Student: A histidine sits on one of this target's loops, its ring able both to pack and to hydrogen bond. What are the proteins involved?

Tutor: The target is a WG repeat-containing protein from Fluviicola sp., and the binder is an antibody Fv. All structures and outcomes here are computed predictions about their interface, not measurements.

Student: Here is the target: MNFKQLLIGVLLFSSVSYGQTGYKKVYKSGEYQPNWSLVKTIAGTYGFIDKSGKEVVHPIYAKIWKFGEYHENIALVKSITDTYGFIDKTGKEVVHPIYTLEEIKQRFRTLYQP

And the starting antibody: VH: EVQLQESGAELMKPGASVKISCKATGYNITKGIMEWIKQRPGHSLEWIGEIIPLIGKIYYNEKVKGKVTFTADASSNTAYMQLSSLTSEDSAVYYCARTHGGIDYWGQGTTLTVSS VL: DIELTQSPATLSVTPGDSVSLSCRASQSISDRLHWYQQKSHESPRLLIKYTNILESGIPSRFSGSGSGTDFTLSINSVETEDFGVYFCQQSDSYPYTFGGGTKLDIK

Modelled complex:
């Protein structure tokens, strides 16, 4: 097998390794949530993977804040259309990211009812 | 105030190509998601696809693969849909529309008539 | 593709009646179901997003409910401007799909 065929074979077998299947960067685990690593796509969007490499938060957000800034169980997220919502510690959108930041401030108690 | 202004009605022959424009005012199309939707007379709405200029993604309905091409021009704040190899099945009203949670703003529609 | 089945196809009512329009999905779409109104010779208009979130500028007589596969649009005390065709649409999976519509007619 020549070097070119070996390189192709390595890429095929390693296509599921982190950083080679669409992630520009994989951040250190635990910065946001235990056992989650923040990921950044080549398109510049953010999500999270678990220890097995499973996407627990699909990388569709322009920005993700830390949990606990509004309530201990949620993190603020920003869509690519510059609107805001929240995800919980399971990765579920408990508030769909369709609000302005001012709407979040004014309506938080109505929008998020744990 | 968000508005989407489409190009005017088109009368075309089979086999031709047409390019429909959608000029946006009141927001920047590079920070939005643009849908294209077909409605034949007496039929429901059919999703053609979407373009997400910020992340460079285009998604086509598989049913229109090879027939449709989306583009966007940031300098003119205008999105485009090109339809090729026209047939009578392409006769419809075509909408451009913005998505923000739901499809919240719609163009006025472009009527395309393809006749021999 | 996720099929959305709307019923009834036509609903004839008198202004002041309250009505419910049904949309059933062929598989779970969570809450990612949106409702539109289309009047004759007009573009569709968004009424409800994500099952039950009323779009700004839409009268409060409109409401939405449901989850998973079964969704309802309710109009409390129908007004004459409410007559037209109502479509549901899912955004859970590509391709996005629309229901066949329910025509709301004056009796």
């Amino acid at each position: 097998m020549n070097f070119k065929q070996l390189l192709i074979g390595v890429l095929l077998f390693s296509s599921v390794s982190y950083g080679q299947t669409g992630y520009k960067k994989v951040y250190k685990s635990g910065e946001y949530q235990p056992n989650w690593s923040l990921v950044k796509t080549i398109a510049g969007t953010y999500g999270f993977i678990d220890k097995s490499g499973k996407e627990v938060v699909h990388p569709i957000y322009a920005k993700i804040w830390k949990f606990g800034e509004y309530h201990e169980n949620i993190a603020l997220v920003k869509s690519i259309t510059d609107t805001y919502g929240f995800i919980d510690k399971t990765g579920k959108e408990v508030v769909h990211p369709i609000y302005t930041l001012e709407e979040i401030k004014q309506r938080f108690r109505t929008l998020y009812q744990p | 105030e968000v508005q989407l202004q489409e190009s005017g009605a088109e009368l075309m022959k089979p086999g031709a190509s047409v390019k429909i424009s959608c000029k946006a005012t009141g927001y920047n199309i590079t920070k939005g998601i643009m849908e294209w939707i077909k409605q034949r007379p007496g039929h429901s709405l059919e999703w053609i696809g979407e373009i997400i200029p910020l992340i460079g993604k285009i998604y086509y309905n598989e049913k229109v693969k090879g027939k449709v091409t989306f583009t966007a021009d940031a300098s003119s704040n205008t999105a485009y849909m090109q339809l090729s190899s026209l047939t009578s099945e392409d006769s419809a009203v075509y909408y451009c529309a913005r998505t923000h949670g739901g499809i919240d703003y719609w163009g006025q529609g472009t009527t395309l008539t393809v006749s021999s | 593709d996720i099929e959305l089945t709307q019923s009834p196809a036509t609903l004839s009512v008198t202004p002041g009646d309250s009505v419910s329009l049904s949309c059933r999905a062929s598989q779970s779409i969570s809450d990612r179901l949106h409702w539109y109104q289309q009047k004759s010779h007009e573009s569709p208009r968004l009424l409800i997003k994500y099952t039950n979130i009323l779009e700004s500028g839409i009268p409060s007589r409109f409401s939405g409910s449901g989850s998973g596969t079964d969704f309802t649009l309710s109009i409390n005390s129908v007004e004459t401007e409410d007559f037209g065709v109502y479509f549901c649409q899912q955004s859970d999976s590509y391709p996005y799909t629309f229901g066949g519509g329910t025509k709301l007619d004056i009796k």

How do they meet?

Tutor: H: and L: mark the heavy and light chains, numbered sequentially, and unprefixed residues are the target's. That histidine, His96, touches L:Asp31 and L:Tyr50. The heavy chain meets Ala43 and the stretch from Ile80 to Thr83. This design is our first baseline.

Student: What happens with H: glycine 32 to serine and L: arginine 32 to glutamine? The glycine grazes Thr81, and the arginine forms a salt bridge with Glu93.

Tutor: The variant comes out behind in the prediction, with no reliable placement on the target. Glutamine lacks the charge for that bridge, and serine may crowd Thr81, so either could be responsible.

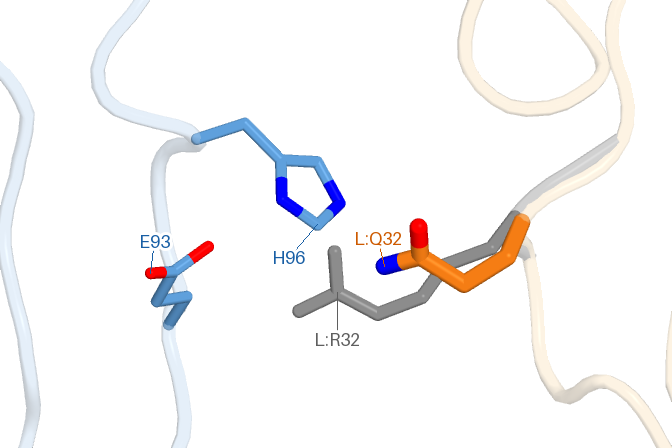
L: arginine 32 to glutamine near Glu93 and His96, overlaid on the baseline pose, with the old side chain gray, the new one orange and target residues blue. Here and below, any dashes link polar atoms that lie close in one sampled model; only those that persist from model to model count as bonds in the text.

Student: And H: histidine 100 to alanine with L: aspartate 31 to threonine? The histidine hydrogen bonds to Thr81 and rests on Thr83, while the aspartate bonds to His96 and lies against it.

Tutor: Predicted binding is greatly reduced, and no dependable pose emerges. Alanine's side chain cannot hydrogen bond and threonine has no carboxylate, so two polar anchors may be lost together.

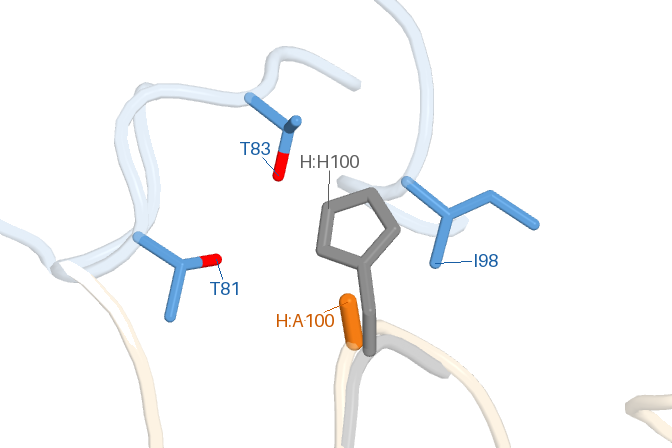
H: histidine 100 to alanine, overlaid on the baseline pose beside Thr81, Thr83 and Ile98.

Student: What about L: arginine 32 to asparagine with L: tyrosine 50 to alanine? The arginine pairs with Glu93, and the tyrosine covers His96 and Ile98.

Tutor: That pair is predicted to be very harmful, and the binding position is uncertain. Both a charge and a broad aromatic surface disappear, and their costs cannot be separated.

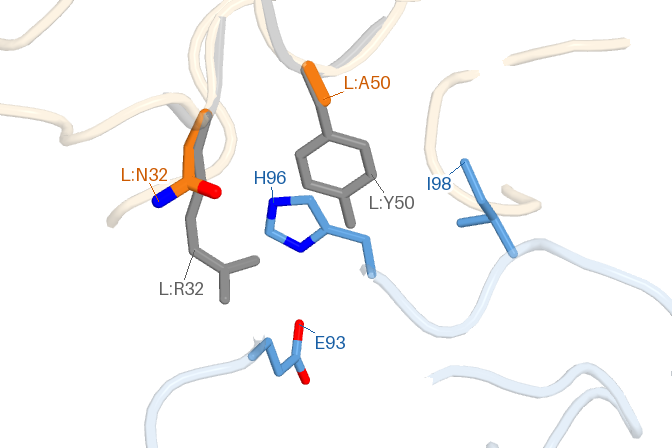
L: arginine 32 to asparagine and L: tyrosine 50 to alanine, overlaid on the baseline pose with Glu93, His96 and Ile98.

Student: Suppose we combine H: glycine 32 to asparagine, at the light contact with Thr81, and L: tyrosine 50 to serine, over His96 and Ile98.

Tutor: It falls far behind in the prediction, without a trustworthy pose. Serine keeps a hydroxyl but presumably cannot cover what the ring does. The added bulk at H:Gly32 could also matter.

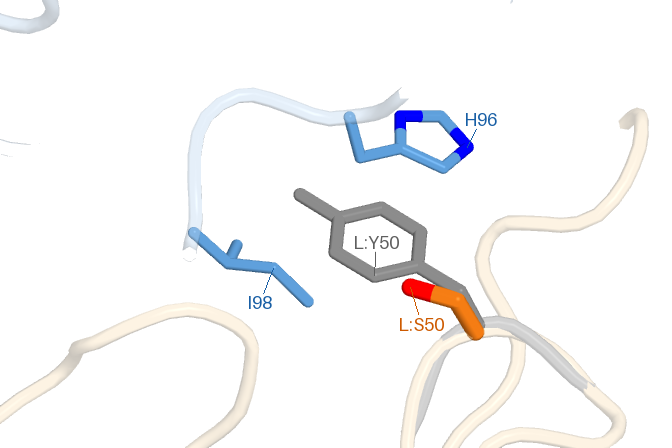
L: tyrosine 50 to serine, overlaid on the baseline pose next to His96 and Ile98.

Student: How about H: isoleucine 52 to methionine with L: tyrosine 50 to asparagine? The isoleucine just brushes Ile80, and the tyrosine lies on His96 and Ile98.

Tutor: Predicted binding drops sharply, and the complex is again unresolved. Small replacements for L:Tyr50 fare badly with different companions, which suggests its ring matters, although no variant changes it alone.

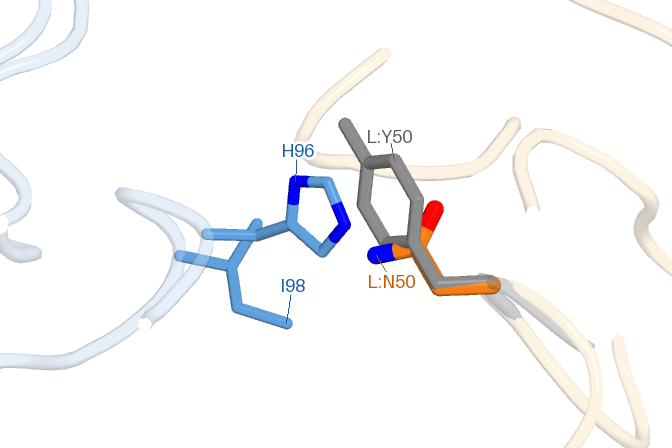
L: tyrosine 50 to asparagine, overlaid on the baseline pose by His96 and Ile98.

Student: H:Leu54 sits against Ile80. What does H: leucine 54 to tryptophan do?

Tutor: This edit alone is predicted to be very harmful, leaving no credible pose. Both residues are hydrophobic, so the likely problem is fitting a large, rigid indole into a space suited to leucine.

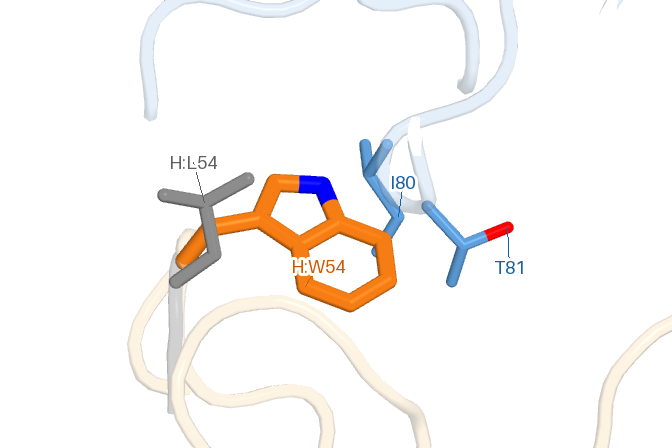
H: leucine 54 to tryptophan, overlaid on the baseline pose near Ile80 and Thr81.

Student: What of L: serine 30 to aspartate with L: serine 93 to histidine? Neither serine touches the target consistently.

Tutor: The variant comes out ahead in the prediction, and both edits enter the baseline. Neither new residue makes a steady contact. The antibody shifts, and H:His100 loses its hydrogen bond to Thr81, so the contacts do not explain the gain.

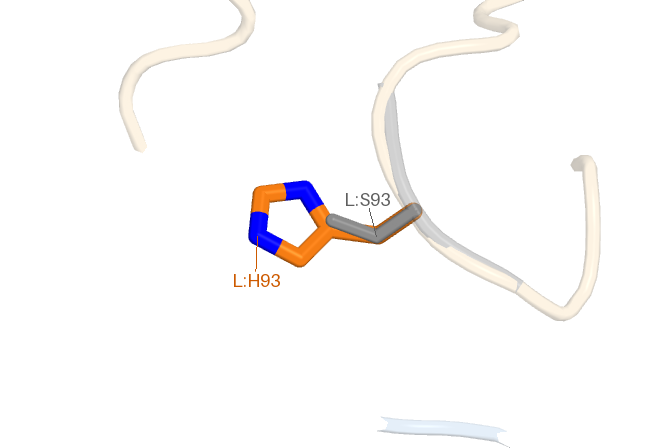
L: serine 93 to histidine, with the earlier binder overlaid on the new pose and no target residue close enough to draw.

Student: In this baseline, H:Lys57 leans on Tyr18. What follows from H: lysine 57 to arginine?

Tutor: Predicted binding is improved, and the edit is carried forward. Arginine forms a salt bridge with Glu55 and packs against Val16 and Pro59. Lysine is positive too, so arginine's reach and flat guanidinium group probably make the difference.

The pose also moves, which may contribute. L:Asp30 gains a salt bridge with Lys92, H:Leu54 meets Ala43, and H:His100 settles against Thr81. Meanwhile H:Ile33 leaves Ile80, and H:Ile55 leaves Ala43.

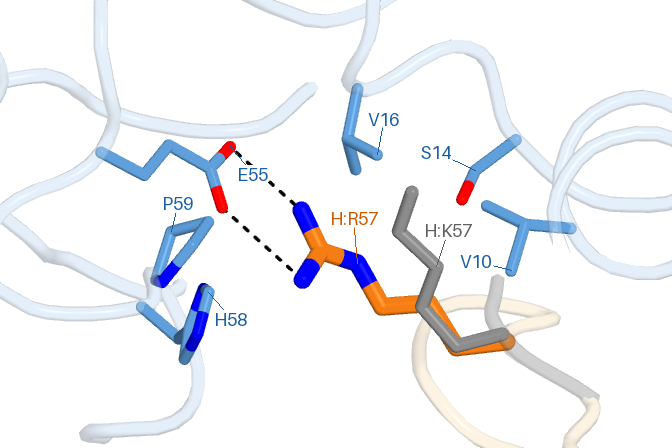
H: lysine 57 to arginine among Val16, Glu55, His58 and Pro59, with the earlier binder overlaid on the new pose.

Student: And H: asparagine 28 to threonine with L: aspartate 92 to asparagine? Neither original residue has a lasting target contact.

Tutor: Together they are predicted to be helpful, so both join the baseline. The pose shifts, but neither replacement engages the target steadily. The contacts offer no explanation, and neither edit can be credited individually.

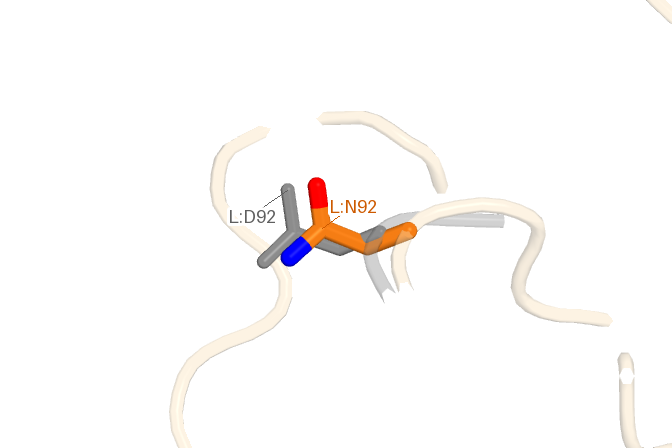
L: aspartate 92 to asparagine, with no target residue near enough to show.

Student: H:His100 now packs against Thr81, Thr83 and Ile98, and hydrogen bonds to Thr83. How does H: histidine 100 to tyrosine fare?

Tutor: It comes out behind in the prediction. In a shifted pose, tyrosine still touches both threonines but loses the hydrogen bond and Ile98. An aromatic ring seems insufficient, perhaps because histidine's smaller ring places a nitrogen where Thr83 can use it.

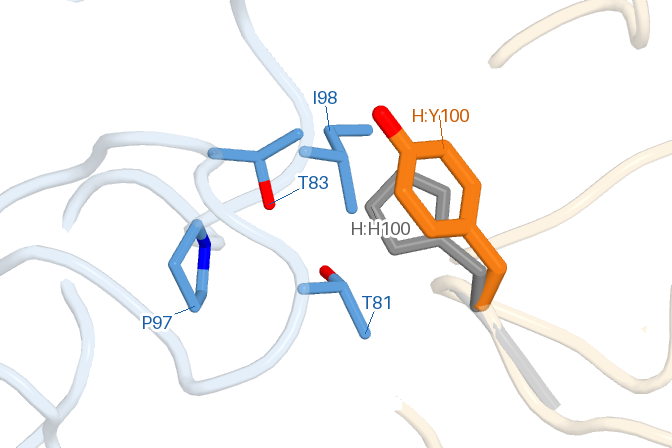
H: histidine 100 to tyrosine, with Thr81, Thr83, Pro97 and Ile98.

Student: Then consider H: histidine 100 to serine with L: lysine 49 to methionine. The histidine has those same contacts, and the framework lysine rests on Ile98.

Tutor: Predicted binding is much reduced. The pose moves, and serine only skims Thr81 and Ile98, while methionine keeps the Ile98 packing. That points toward serine being too short, though losing the lysine's charge may contribute.

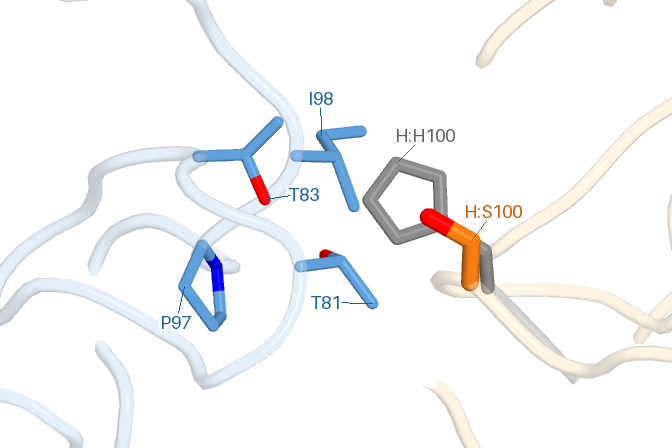
H: histidine 100 to serine, beside Thr81, Thr83, Pro97 and Ile98.

Student: What about H: threonine 30 to lysine with L: aspartate 31 to asparagine? The threonine grazes Ile80, and the aspartate packs against His96 and hydrogen bonds to it.

Tutor: The prediction puts this far behind, with no well-defined pose. Asparagine has nearly aspartate's shape, so the charge may matter at His96. However, a long, charged lysine near Ile80 could also be the cause.

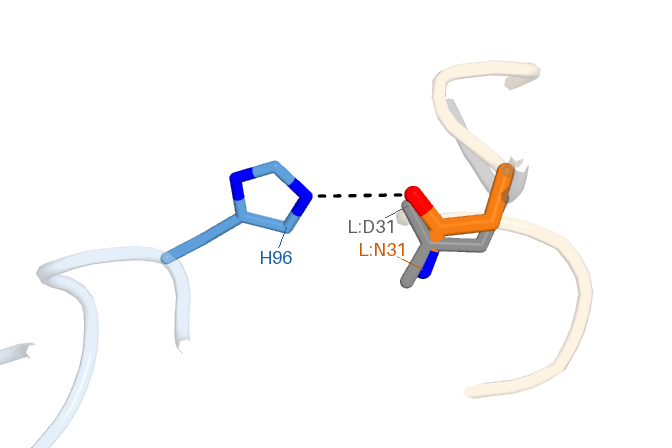
L: aspartate 31 to asparagine, next to His96.

Student: And H: threonine 99 to alanine with L: serine 91 to aspartate? Neither starts with a steady target contact.

Tutor: Predicted binding is essentially unchanged, and the baseline stays. L:Asp91 makes a backbone hydrogen bond with Asn2, while H:Ala99 has no steady contact. The pose shifts and H:His100 comes off Ile98. These changes may cancel, or each may matter little.

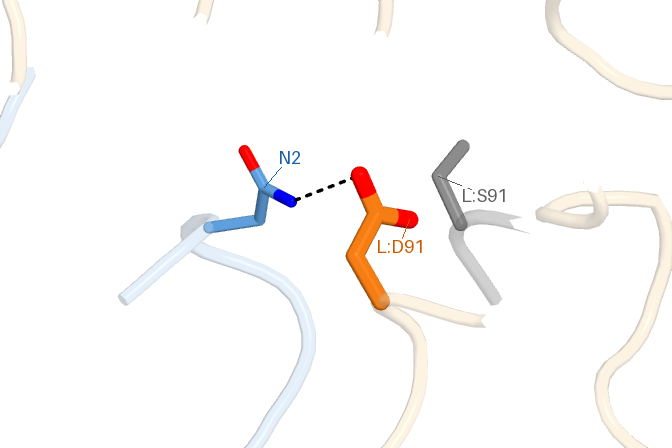
L: serine 91 to aspartate, with Asn2.

Student: What happens with H: tyrosine 59 to glutamate and H: histidine 100 to glutamine? The tyrosine has no regular target contact, and the histidine bonds to Thr83 and packs against it, Thr81 and Ile98.

Tutor: The pair is predicted to be harmful. Glutamate stays out of steady contact, and glutamine keeps only the Thr81 packing. A flexible amide apparently cannot replace the ring, although the glutamate's share is unknown.

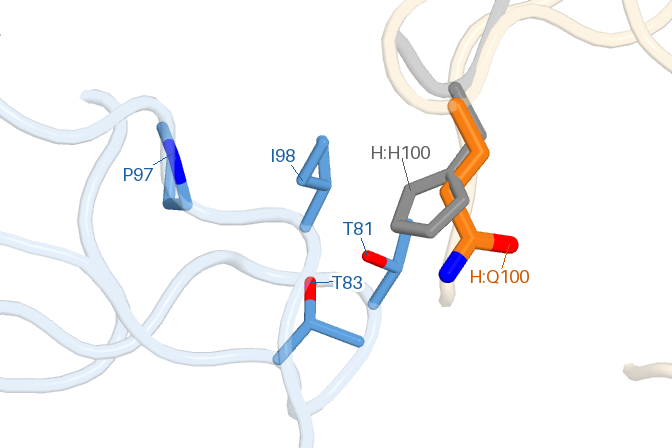
H: histidine 100 to glutamine, near Thr81, Thr83, Pro97 and Ile98.

Student: What does H: threonine 99 to alanine do alone, given that the threonine has no consistent target contact?

Tutor: It is predicted to be harmless but no real help, so it is not kept. Alanine makes no steady contact either, and H:His100 again leaves Ile98. That contact therefore looks dispensable, and the earlier L:Asp91 seems to add little.

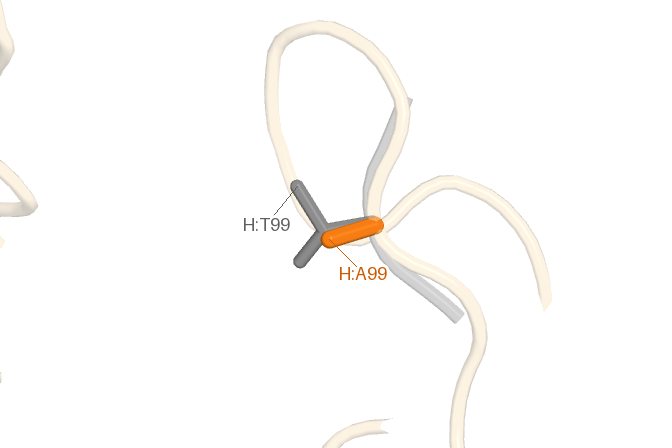
H: threonine 99 to alanine, with no target residue within drawing range.

Student: Which design is best overall?

Tutor: The baseline carrying H:Thr28, H:Arg57, L:Asp30, L:Asn92 and L:His93. It comes out far ahead of the start in the prediction, with a confidently modelled interface.

Its sequence is: VH: EVQLQESGAELMKPGASVKISCKATGYTITKGIMEWIKQRPGHSLEWIGEIIPLIGRIYYNEKVKGKVTFTADASSNTAYMQLSSLTSEDSAVYYCARTHGGIDYWGQGTTLTVSS VL: DIELTQSPATLSVTPGDSVSLSCRASQSIDDRLHWYQQKSHESPRLLIKYTNILESGIPSRFSGSGSGTDFTLSINSVETEDFGVYFCQQSNHYPYTFGGGTKLDIK

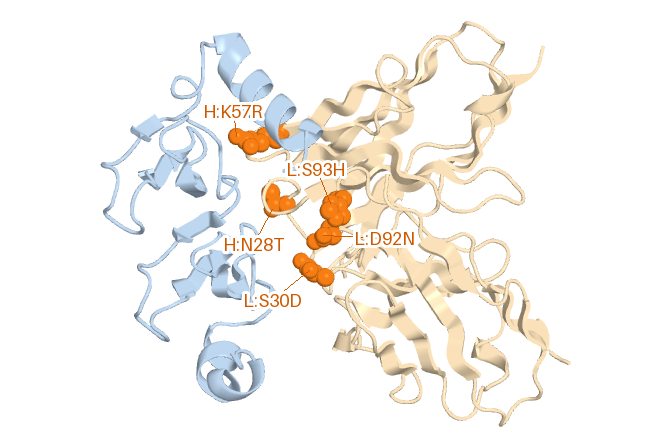
The whole final complex, with the target pale blue, the binder pale orange and side chains that differ from the start as orange spheres.

Student: So what does this target want from a binder?

Tutor: The predictions favor histidine at H:100, packed against Thr81 and bonded to Thr83, leucine at H:54 against Ala43 and Ile80, and arginine at H:57 reaching Glu55 and Pro59. Paired edits suggest keeping the ring of L:Tyr50 over His96 and Ile98, the carboxylate of L:Asp31 at His96, and the charge of L:Arg32 at Glu93. H:Lys31 also bridges to Asp82, though no variant tests it.

They disfavor tryptophan at H:54 and tyrosine at H:100. Less certainly, they also disfavor the other replacements tried for H:His100, shrinking L:Tyr50, enlarging H:Gly32, and neutralizing L:Asp31 or L:Arg32.